Biochemist: Which surface does the binder cover? It is a 73-residue minibinder against an Oceanospirillales oxidoreductase.

The target sequence is: MAKLIDRQQLLSNDPWHFADDEQAVTEYAIVPLKRWLEQRDDLLALAQQGKLGVHFNSDETADQLGEDAALMARISIDFPKFSDGRGYSTARLLRQSFGYQGELQASGDVLIDQLFYMLRCGFDRFALRDDQDIDDALAAFSTFSVSYQSDVNDPRPLFRRRS

The starting binder is: MTNIEMYEAVKKYYEENEGKLDKHKRIYIKRSLKDYEELRELIENGEYTEYVLGLKYVIDDMIIFFYYNLVKR

This is the structural model for those sequences.
Amino acid sequence: MAKLIDRQQLLSNDPWHFADDEQAVTEYAIVPLKRWLEQRDDLLALAQQGKLGVHFNSDETADQLGEDAALMARISIDFPKFSDGRGYSTARLLRQSFGYQGELQASGDVLIDQLFYMLRCGFDRFALRDDQDIDDALAAFSTFSVSYQSDVNDPRPLFRRRS
Amino acid sequence: MTNIEMYEAVKKYYEENEGKLDKHKRIYIKRSLKDYEELRELIENGEYTEYVLGLKYVIDDMIIFFYYNLVKR
Repeated sequence: MAKLIDRQQLLSNDPWHFADDEQAVTEYAIVPLKRWLEQRDDLLALAQQGKLGVHFNSDETADQLGEDAALMARISIDFPKFSDGRGYSTARLLRQSFGYQGELQASGDVLIDQLFYMLRCGFDRFALRDDQDIDDALAAFSTFSVSYQSDVNDPRPLFRRRS
Repeated sequence: MTNIEMYEAVKKYYEENEGKLDKHKRIYIKRSLKDYEELRELIENGEYTEYVLGLKYVIDDMIIFFYYNLVKR
């Protein structure tokens, strides 16, 4: 991960790592969704221990993981371009339709001006592109944090919370 | 109130208040207004790709958010 942040800080002690199809799966591996689907029985013990994550490519959908989302301690979603909106839909469905409560990471082409979109869709981990300033990104989160929360931090739409 | 009416109100708010907004509010509002305009043009031209529809959802949400939390407030 280039520069992994949450809403508050750089996560320099993050234990997670991506494992492609050729790598042995160890604790805190984020595996491709396809590998989870093919090797579910072999990976289940790690998932139940809170030590397995899944990575979604931009063409994979939330329903492919479905109820197994509850088994994942970390889900990573790829943004191959900032203009690709499919990852926003996947995140929203995981949070709202499948009730995912674990860590949700935006990976790939993650820019400062997209962070609020991502926050509103349920992301709480952000693997910033290498050319993005960490301090500027962290400051950007505080712009609306006092009076306005994402759907993830409070799943009710903002106007319903005010009734 | 329709999404287009909320967009127009947010746009007017931004034009009248740009100088009073902090940097990050300007970045987020300006980005959302621009994306709304571009997506609306693409949709009017019949371009309903999964990329466009995914962005449309979050941008519509952002326009509603700005309307109720900056304009209406």

Structural biologist: A mostly helical patch, where the target's Phe116, Tyr117 and Phe144 lie among charged residues, including Asp113, Arg120 and Asp136. The binder covers it with helices 2 and 3. Every structure and outcome here is a computed prediction rather than a measurement. Residues numbered above 73 always belong to the target, and the rest we discuss belong to the binder. Each candidate is compared with the template, the best design so far.

Biochemist: Does p.Asp22Leu with p.Asn69Glu make the binder stick better?

Structural biologist: No, predicted binding is far worse. Loop residue Asp22 only grazes target Thr143, as Asn69 on helix 3 does Leu158. The candidate has no reliable placement, which such faint contacts don't explain.

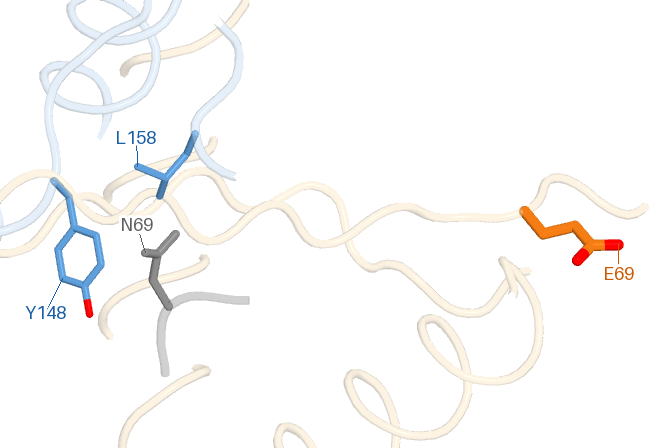
p.Asn69Glu overlaid on the template's pose near target Tyr148 and Leu158, with the old side chain gray, the new orange and target residues blue. Here and below, any dashes link polar atoms that lie close in one sampled model; some don't hold up in repeat predictions, and the text doesn't count them.

Biochemist: Would you keep p.Tyr57Met or drop it?

Structural biologist: Keep it; predicted binding improves, making this the template. On helix 3, Tyr57 rests against target Arg92, while methionine also reaches Tyr88, perhaps because its flexible chain fits more readily. Asp22 and Lys25 gain hydrogen bonds to target Thr143.

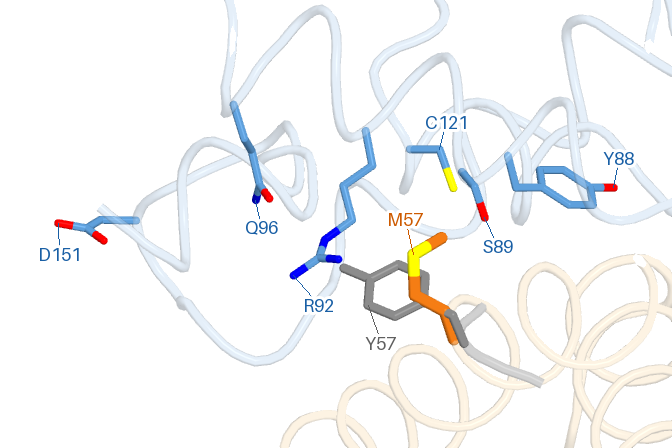
p.Tyr57Met beside target Tyr88 and Arg92.

Biochemist: What's the likely effect of p.Lys25Ser, p.Tyr28Trp, p.Met57Leu and p.Met62Ala?

Structural biologist: Likely a large gain, and all four enter the template. On helix 2, Trp28 retains packing against target Asp113, Phe116, Ala140 and Phe144, and adds a hydrogen bond to Ile112's backbone. Ser25 bonds to Tyr148 where lysine bonds to Thr143. Leu57 gives up Tyr88, and Ala62 gives up Arg120. Alanine may make room for the larger indole, but no change can be credited alone.

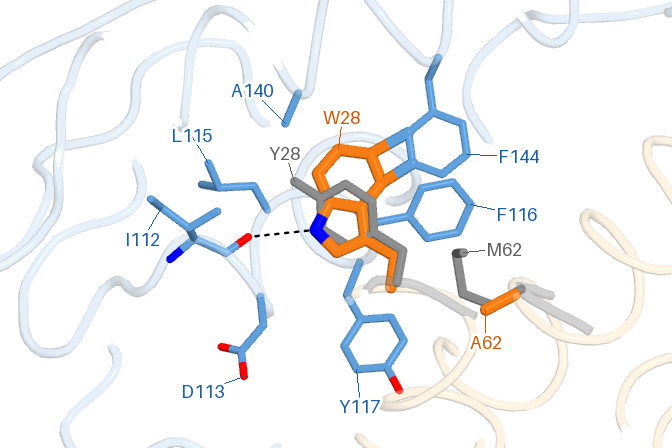
p.Tyr28Trp and p.Met62Ala among target Ile112, Phe116, Tyr117 and Phe144.

Biochemist: Up, down or flat: how do p.Lys23Glu and p.Tyr51Phe affect binding?

Structural biologist: Sharply down in the prediction, with a shifted pose. Lys23's salt bridge to target Asp136 disappears, along with His24's hydrogen bonds there, possibly through charge repulsion. Phe51, lacking the hydroxyl, keeps target Asp84 but loses Gly85 and Arg86.

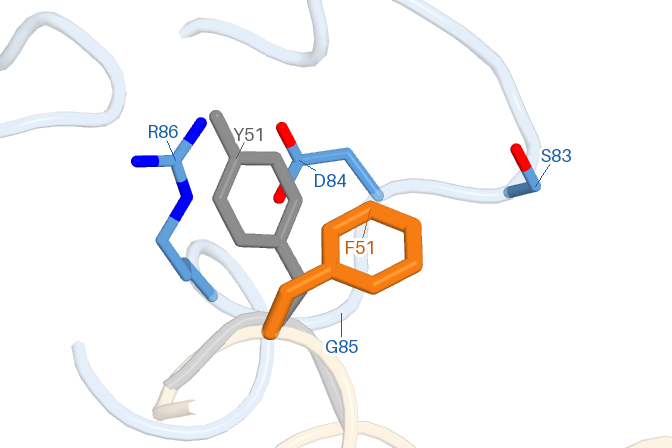
p.Tyr51Phe beside target Asp84, Gly85 and Arg86.

Biochemist: Does p.Tyr51Trp strengthen binding?

Structural biologist: No, predicted binding stays roughly level, so Tyr51 remains. Tryptophan preserves this helix 3 position's packing with target Asp84 and Arg86 and its backbone bond to Gly85. Reaching Lys81 may offset the lost hydrogen bond to Arg86.

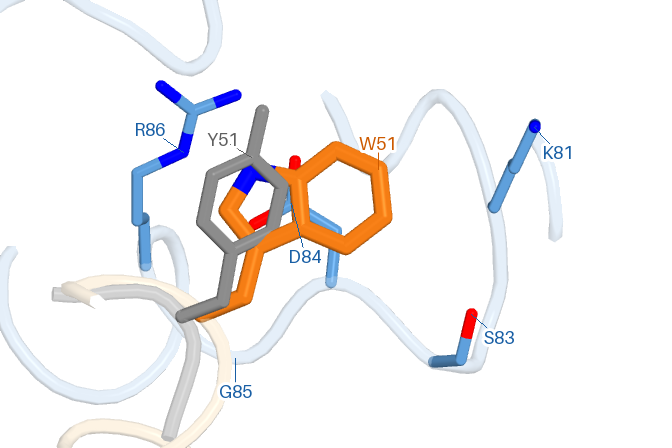
p.Tyr51Trp near target Lys81, Asp84 and Arg86.

Biochemist: Keep or drop p.Ser25Leu with p.Ser32His?

Structural biologist: Drop them; modelled binding suffers badly, with no dependable pose. Leucine cannot reproduce Ser25's hydrogen bond to target Tyr148, and Ser32 only brushes Tyr117. Enlarging these helix 2 residues might crowd the interface.

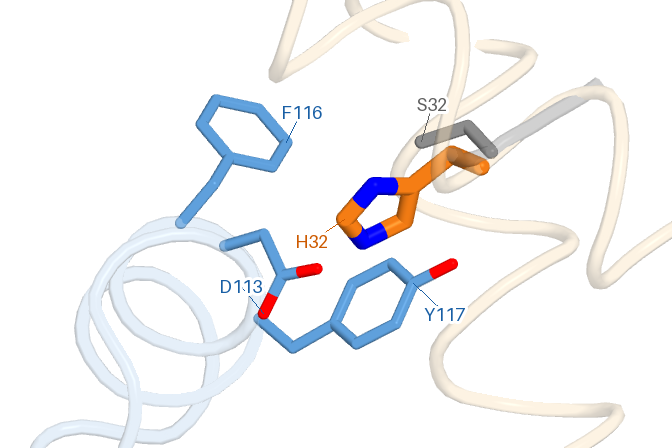
p.Ser32His overlaid on the template's pose near target Asp113, Phe116 and Tyr117.

Biochemist: What should I expect from p.Ser25Thr?

Structural biologist: Likely no real difference, so serine stays. Thr25 merely skims target Thr143 and Tyr148, suggesting that serine's hydrogen bond to Tyr148 is dispensable.

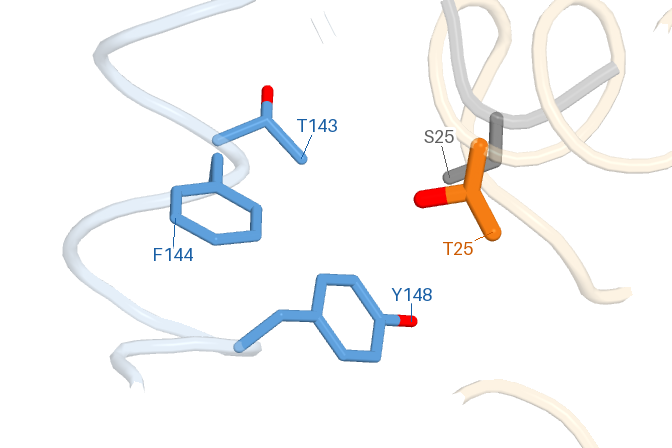
p.Ser25Thr beside target Thr143, Phe144 and Tyr148.

Biochemist: Up, down or flat for p.Trp28Tyr, p.Leu55Tyr, p.Phe66Trp and p.Arg73Lys?

Structural biologist: Far down, as computed. In the template, Trp28 and Phe66 meet target Phe116, Leu55 lies against Ser83 and Gly85, and Arg73 bonds to Ser147's backbone. Reshaping the aromatic core may spoil the fit, but the candidate's placement is too uncertain to assign new contacts.

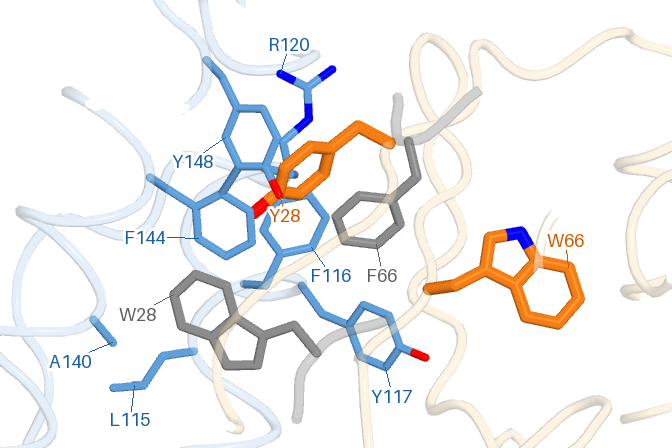
p.Trp28Tyr and p.Phe66Trp overlaid on the template's pose near target Phe116 and Phe144.

Biochemist: Do p.His24Gln, p.Ser25Glu, p.Ile59Val and p.Arg73Gln improve the grip?

Structural biologist: No, predicted binding hardly moves, and the template stands. Gln24 keeps target Ala140 but loses histidine's bonds to Asp136, and Gln73 releases Ser147. Packing by Glu25 against Thr143 and Phe144, and by Val59 against Tyr117, may compensate.

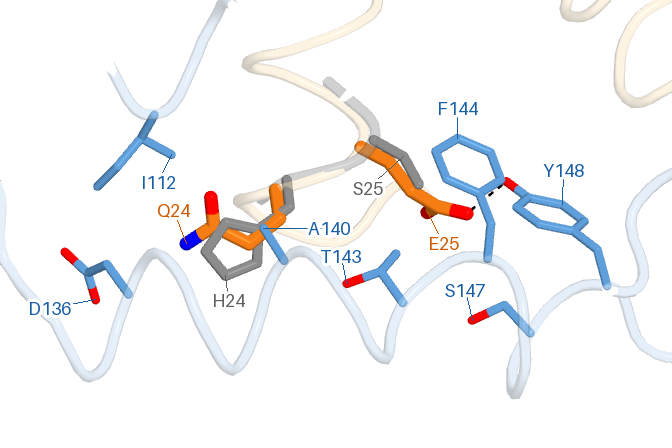
p.His24Gln and p.Ser25Glu near target Asp136, Ala140, Thr143 and Phe144.

Biochemist: Would you keep p.Trp28Tyr alone?

Structural biologist: Drop it; predicted binding falls steeply, leaving no convincing pose. Trp28 sits against target Phe116 and Phe144 while bonding to Ile112's backbone. Tyrosine serves in the starting design, so the need for tryptophan probably depends on its surroundings, perhaps the small Ala62.

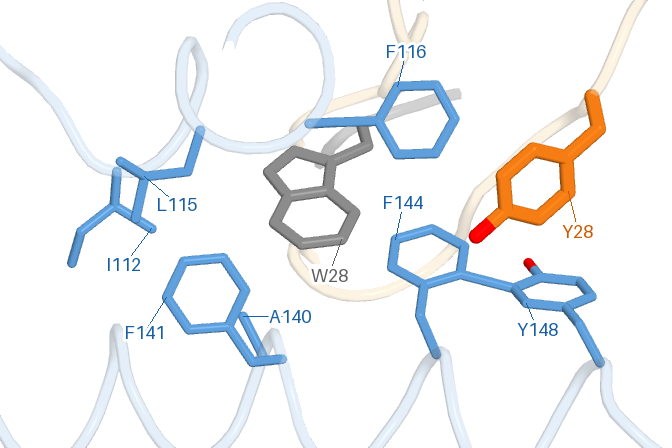
p.Trp28Tyr overlaid on the template's pose near target Ile112, Phe116 and Phe144.

Biochemist: What's the likely effect of p.His24Leu, p.Ile27His, p.Leu55Tyr and p.Phe65Tyr?

Structural biologist: Likely a large loss. His27 gains a hydrogen bond to target Asp113, Tyr55 gains one to Phe82's backbone, and Tyr65 trades Tyr148 for Phe144. However, helix 2 loses its polar links to Asp136, Tyr148 and Ile112, which may outweigh those additions.

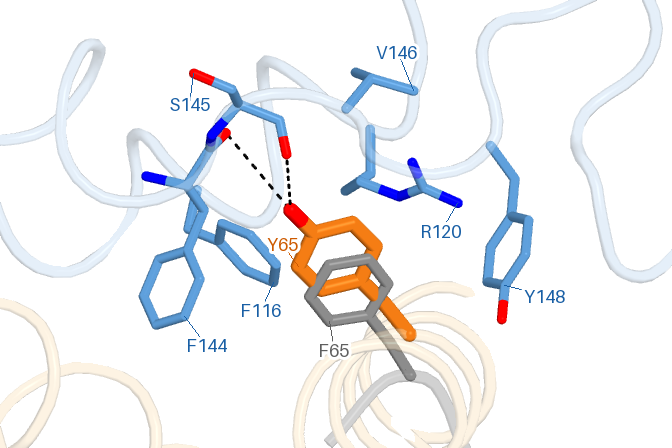
p.Phe65Tyr among target Phe116, Arg120, Phe144 and Tyr148.

Biochemist: Up, down or flat with p.Asp22Ser, p.Ala62Leu, p.Asn69Asp and p.Arg73Lys?

Structural biologist: Steeply down in the prediction. Ser22 and Lys73 have only faint contact with target Thr143 and Ser147, respectively, while Asp69 retains Tyr148. Leu62 extends to Arg120, where Asp61 loses its packing. Crowding at position 62 is plausible but not isolated.

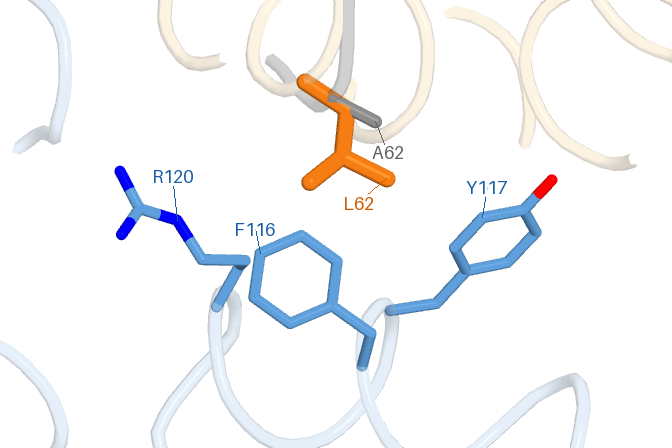
p.Ala62Leu beside target Phe116, Tyr117 and Arg120.

Biochemist: Does p.Tyr51Ser with p.Phe65Arg make it stick better?

Structural biologist: Yes, predicted binding improves, and both join the template. Ser51 gives up the ring's packing but still bonds to target Gly85's backbone. Arg65 keeps phenylalanine's partners, Phe116, Arg120 and Tyr148, despite bringing positive charge near Arg120. Trp28 and Phe66 now also meet Tyr148, which may help.

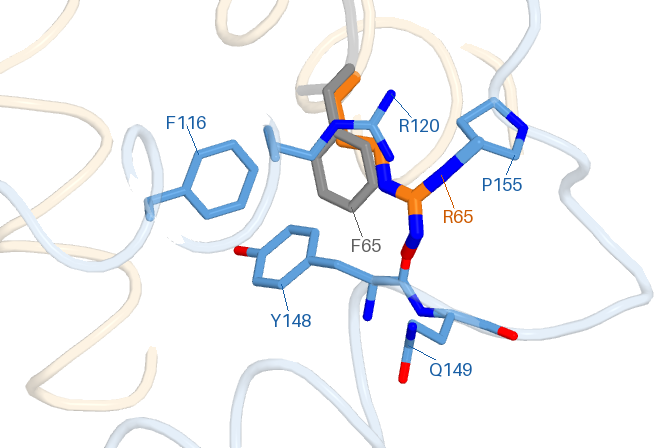
p.Phe65Arg among target Phe116, Arg120 and Tyr148.

Biochemist: Keep or drop p.Leu57Met with p.Arg65Tyr?

Structural biologist: Either way; modelled binding is about the same, so the template stays. Met57 adds target Tyr88, while Tyr65 removes the like-charge pairing with Arg120 but loses Tyr148, as do Ser25 and Trp28. These effects may cancel.

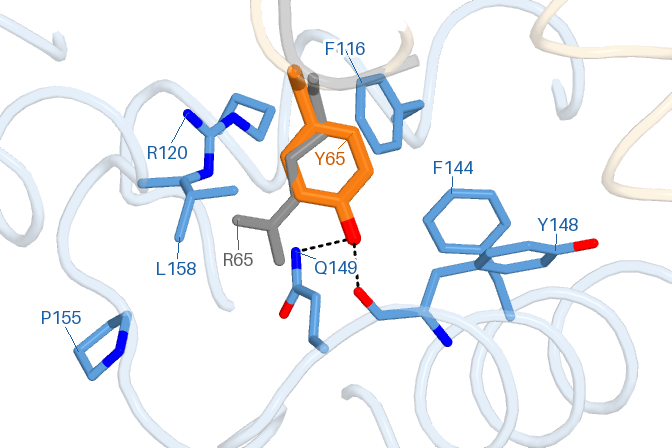
p.Arg65Tyr near target Phe116, Arg120 and Tyr148.

Biochemist: What do you expect from p.Asp61Phe, p.Tyr68Glu, p.Asn69Leu and p.Leu70Ser?

Structural biologist: A large predicted loss. Along helix 3, Phe61 touches target Phe116 and Arg120 but cannot form aspartate's salt bridge. Leu69 retains Tyr148, Ser70 loses it, and Glu68 finds no lasting partner. Losing both charge pairing and hydrophobic cover probably contributes.

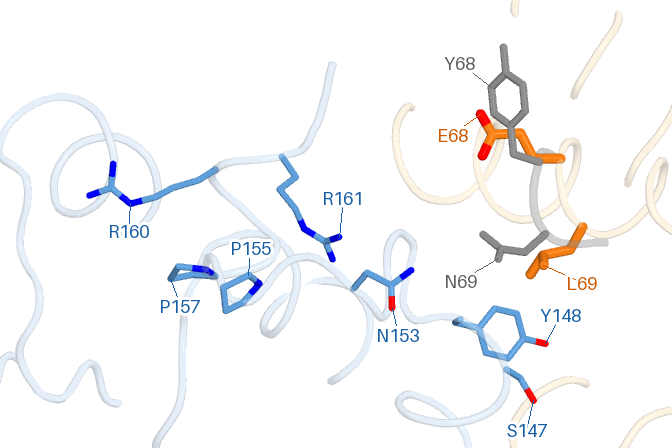
p.Asn69Leu and p.Tyr68Glu near target Tyr148, Asn153 and Pro155.

Biochemist: Up, down or flat for p.Ile27Leu, p.Ser32Phe, p.Asp35Asn and p.Leu57Val?

Structural biologist: Far down, as modelled. Leu27 leaves target Asp113, and the shorter Val57 scarcely reaches Arg92. Phe32 leans on Tyr117, while Asn35 preserves the hydrogen bond there and adds Phe82. The binder shifts, perhaps to accommodate Phe32, and Lys23's bridge to Asp136 breaks.

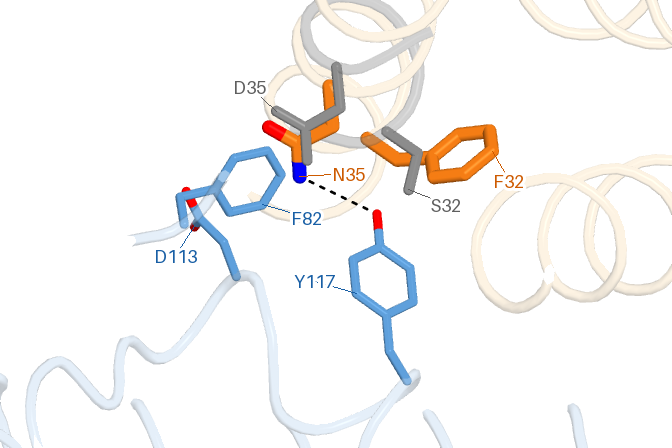
p.Asp35Asn and p.Ser32Phe near target Phe82, Asp113 and Tyr117, with the template overlaid on the candidate's pose.

Biochemist: Do p.Lys23Ile, p.Ser51Arg, p.Leu57Ile and p.Arg65Glu help binding?

Structural biologist: No, predicted binding is much worse, and no trustworthy pose emerges. Ile23 cannot form a salt bridge with target Asp136, and Arg51 might repel Arg86. The residues facing Arg92 and Arg120 change too, so the cause is unresolved.

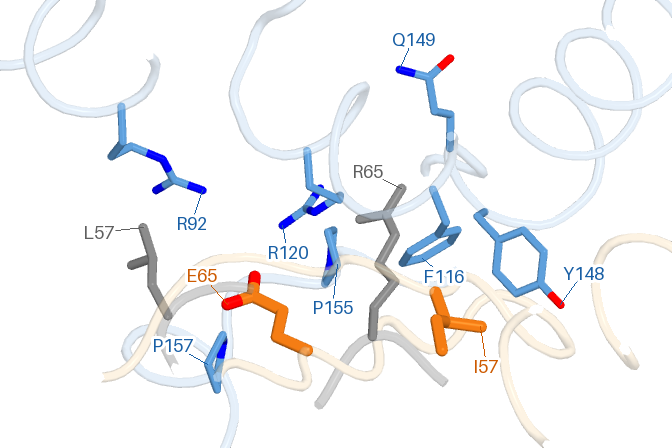
p.Arg65Glu and p.Leu57Ile overlaid on the template's pose near target Arg92, Arg120 and Tyr148.

Biochemist: Would you keep p.Tyr68Glu by itself?

Structural biologist: Drop it; predicted binding suffers. Tyr68 only brushes the target loop at Asn153 and Pro155, yet glutamate holds no stable contact and Leu70 loses Tyr148. The ring may help position this end of helix 3.

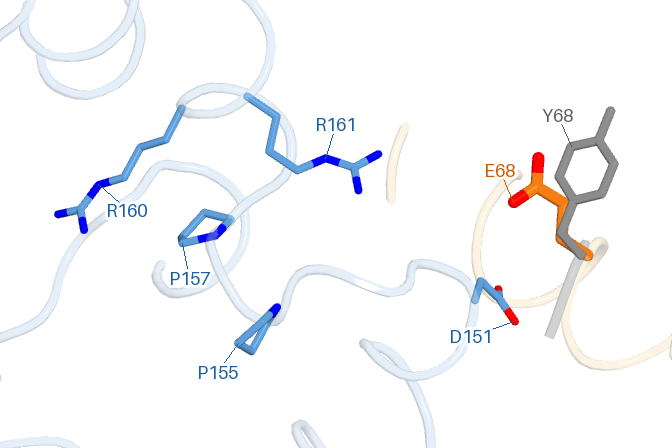
p.Tyr68Glu near target Asp151, Pro155 and Arg160.

Biochemist: What's the likely effect of p.Leu55Glu with p.Arg65Ser?

Structural biologist: Likely a large loss, with no reliable placement. Leu55 lies against target Gly85, where burying a charge could be costly, and serine is probably too short to replace Arg65's packing with Phe116, Arg120 and Tyr148.

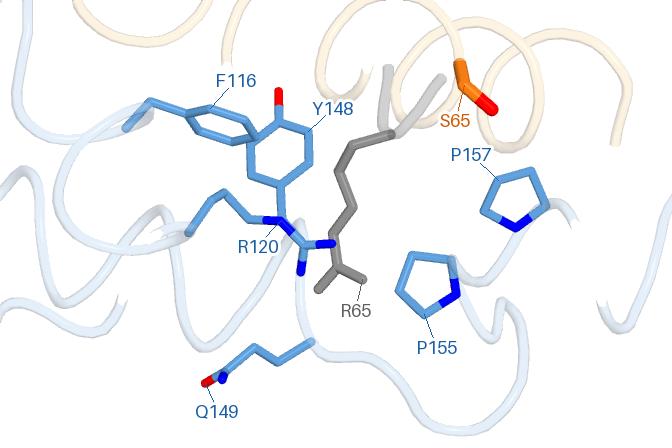
p.Arg65Ser overlaid on the template's pose near target Phe116, Arg120 and Tyr148.

Biochemist: Which design comes out best overall?

Structural biologist: The one carrying p.Lys25Ser, p.Tyr28Trp, p.Tyr51Ser, p.Tyr57Leu, p.Met62Ala and p.Phe65Arg. It is predicted to bind far better than the start, with a confidently modelled interface.

Its sequence is: MTNIEMYEAVKKYYEENEGKLDKHSRIWIKRSLKDYEELRELIENGEYTESVLGLKLVIDDAIIRFYYNLVKR

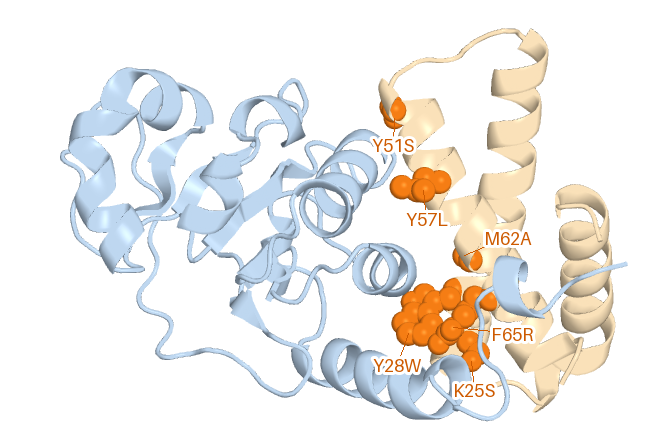
The final complex, with the target pale blue, the binder pale orange and side chains differing from the start as orange spheres.

Biochemist: So what does this target want from a binder?

Structural biologist: The predictions most clearly favor tryptophan at binder position 28, covering target Phe116 and Phe144 and bonding to Ile112's backbone, in a design with a small alanine at 62. Around that core they favor complementary charges, Lys23 for target Asp136 and Asp61 for Arg120, though neither is changed alone. Helix 3 suits aliphatic side chains at 55, 57 and 58, a long or aromatic one at 65, and hydrophobic cover for target Tyr148 from Phe66 and Leu70. Positions 25 and 51 tolerate some variety.

The predictions argue against tyrosine at 28 in this setting and glutamate at 68. More tentatively, since the evidence comes from combined changes, they disfavor bulk at 32 or 62, charge at 55 and removing either salt bridge.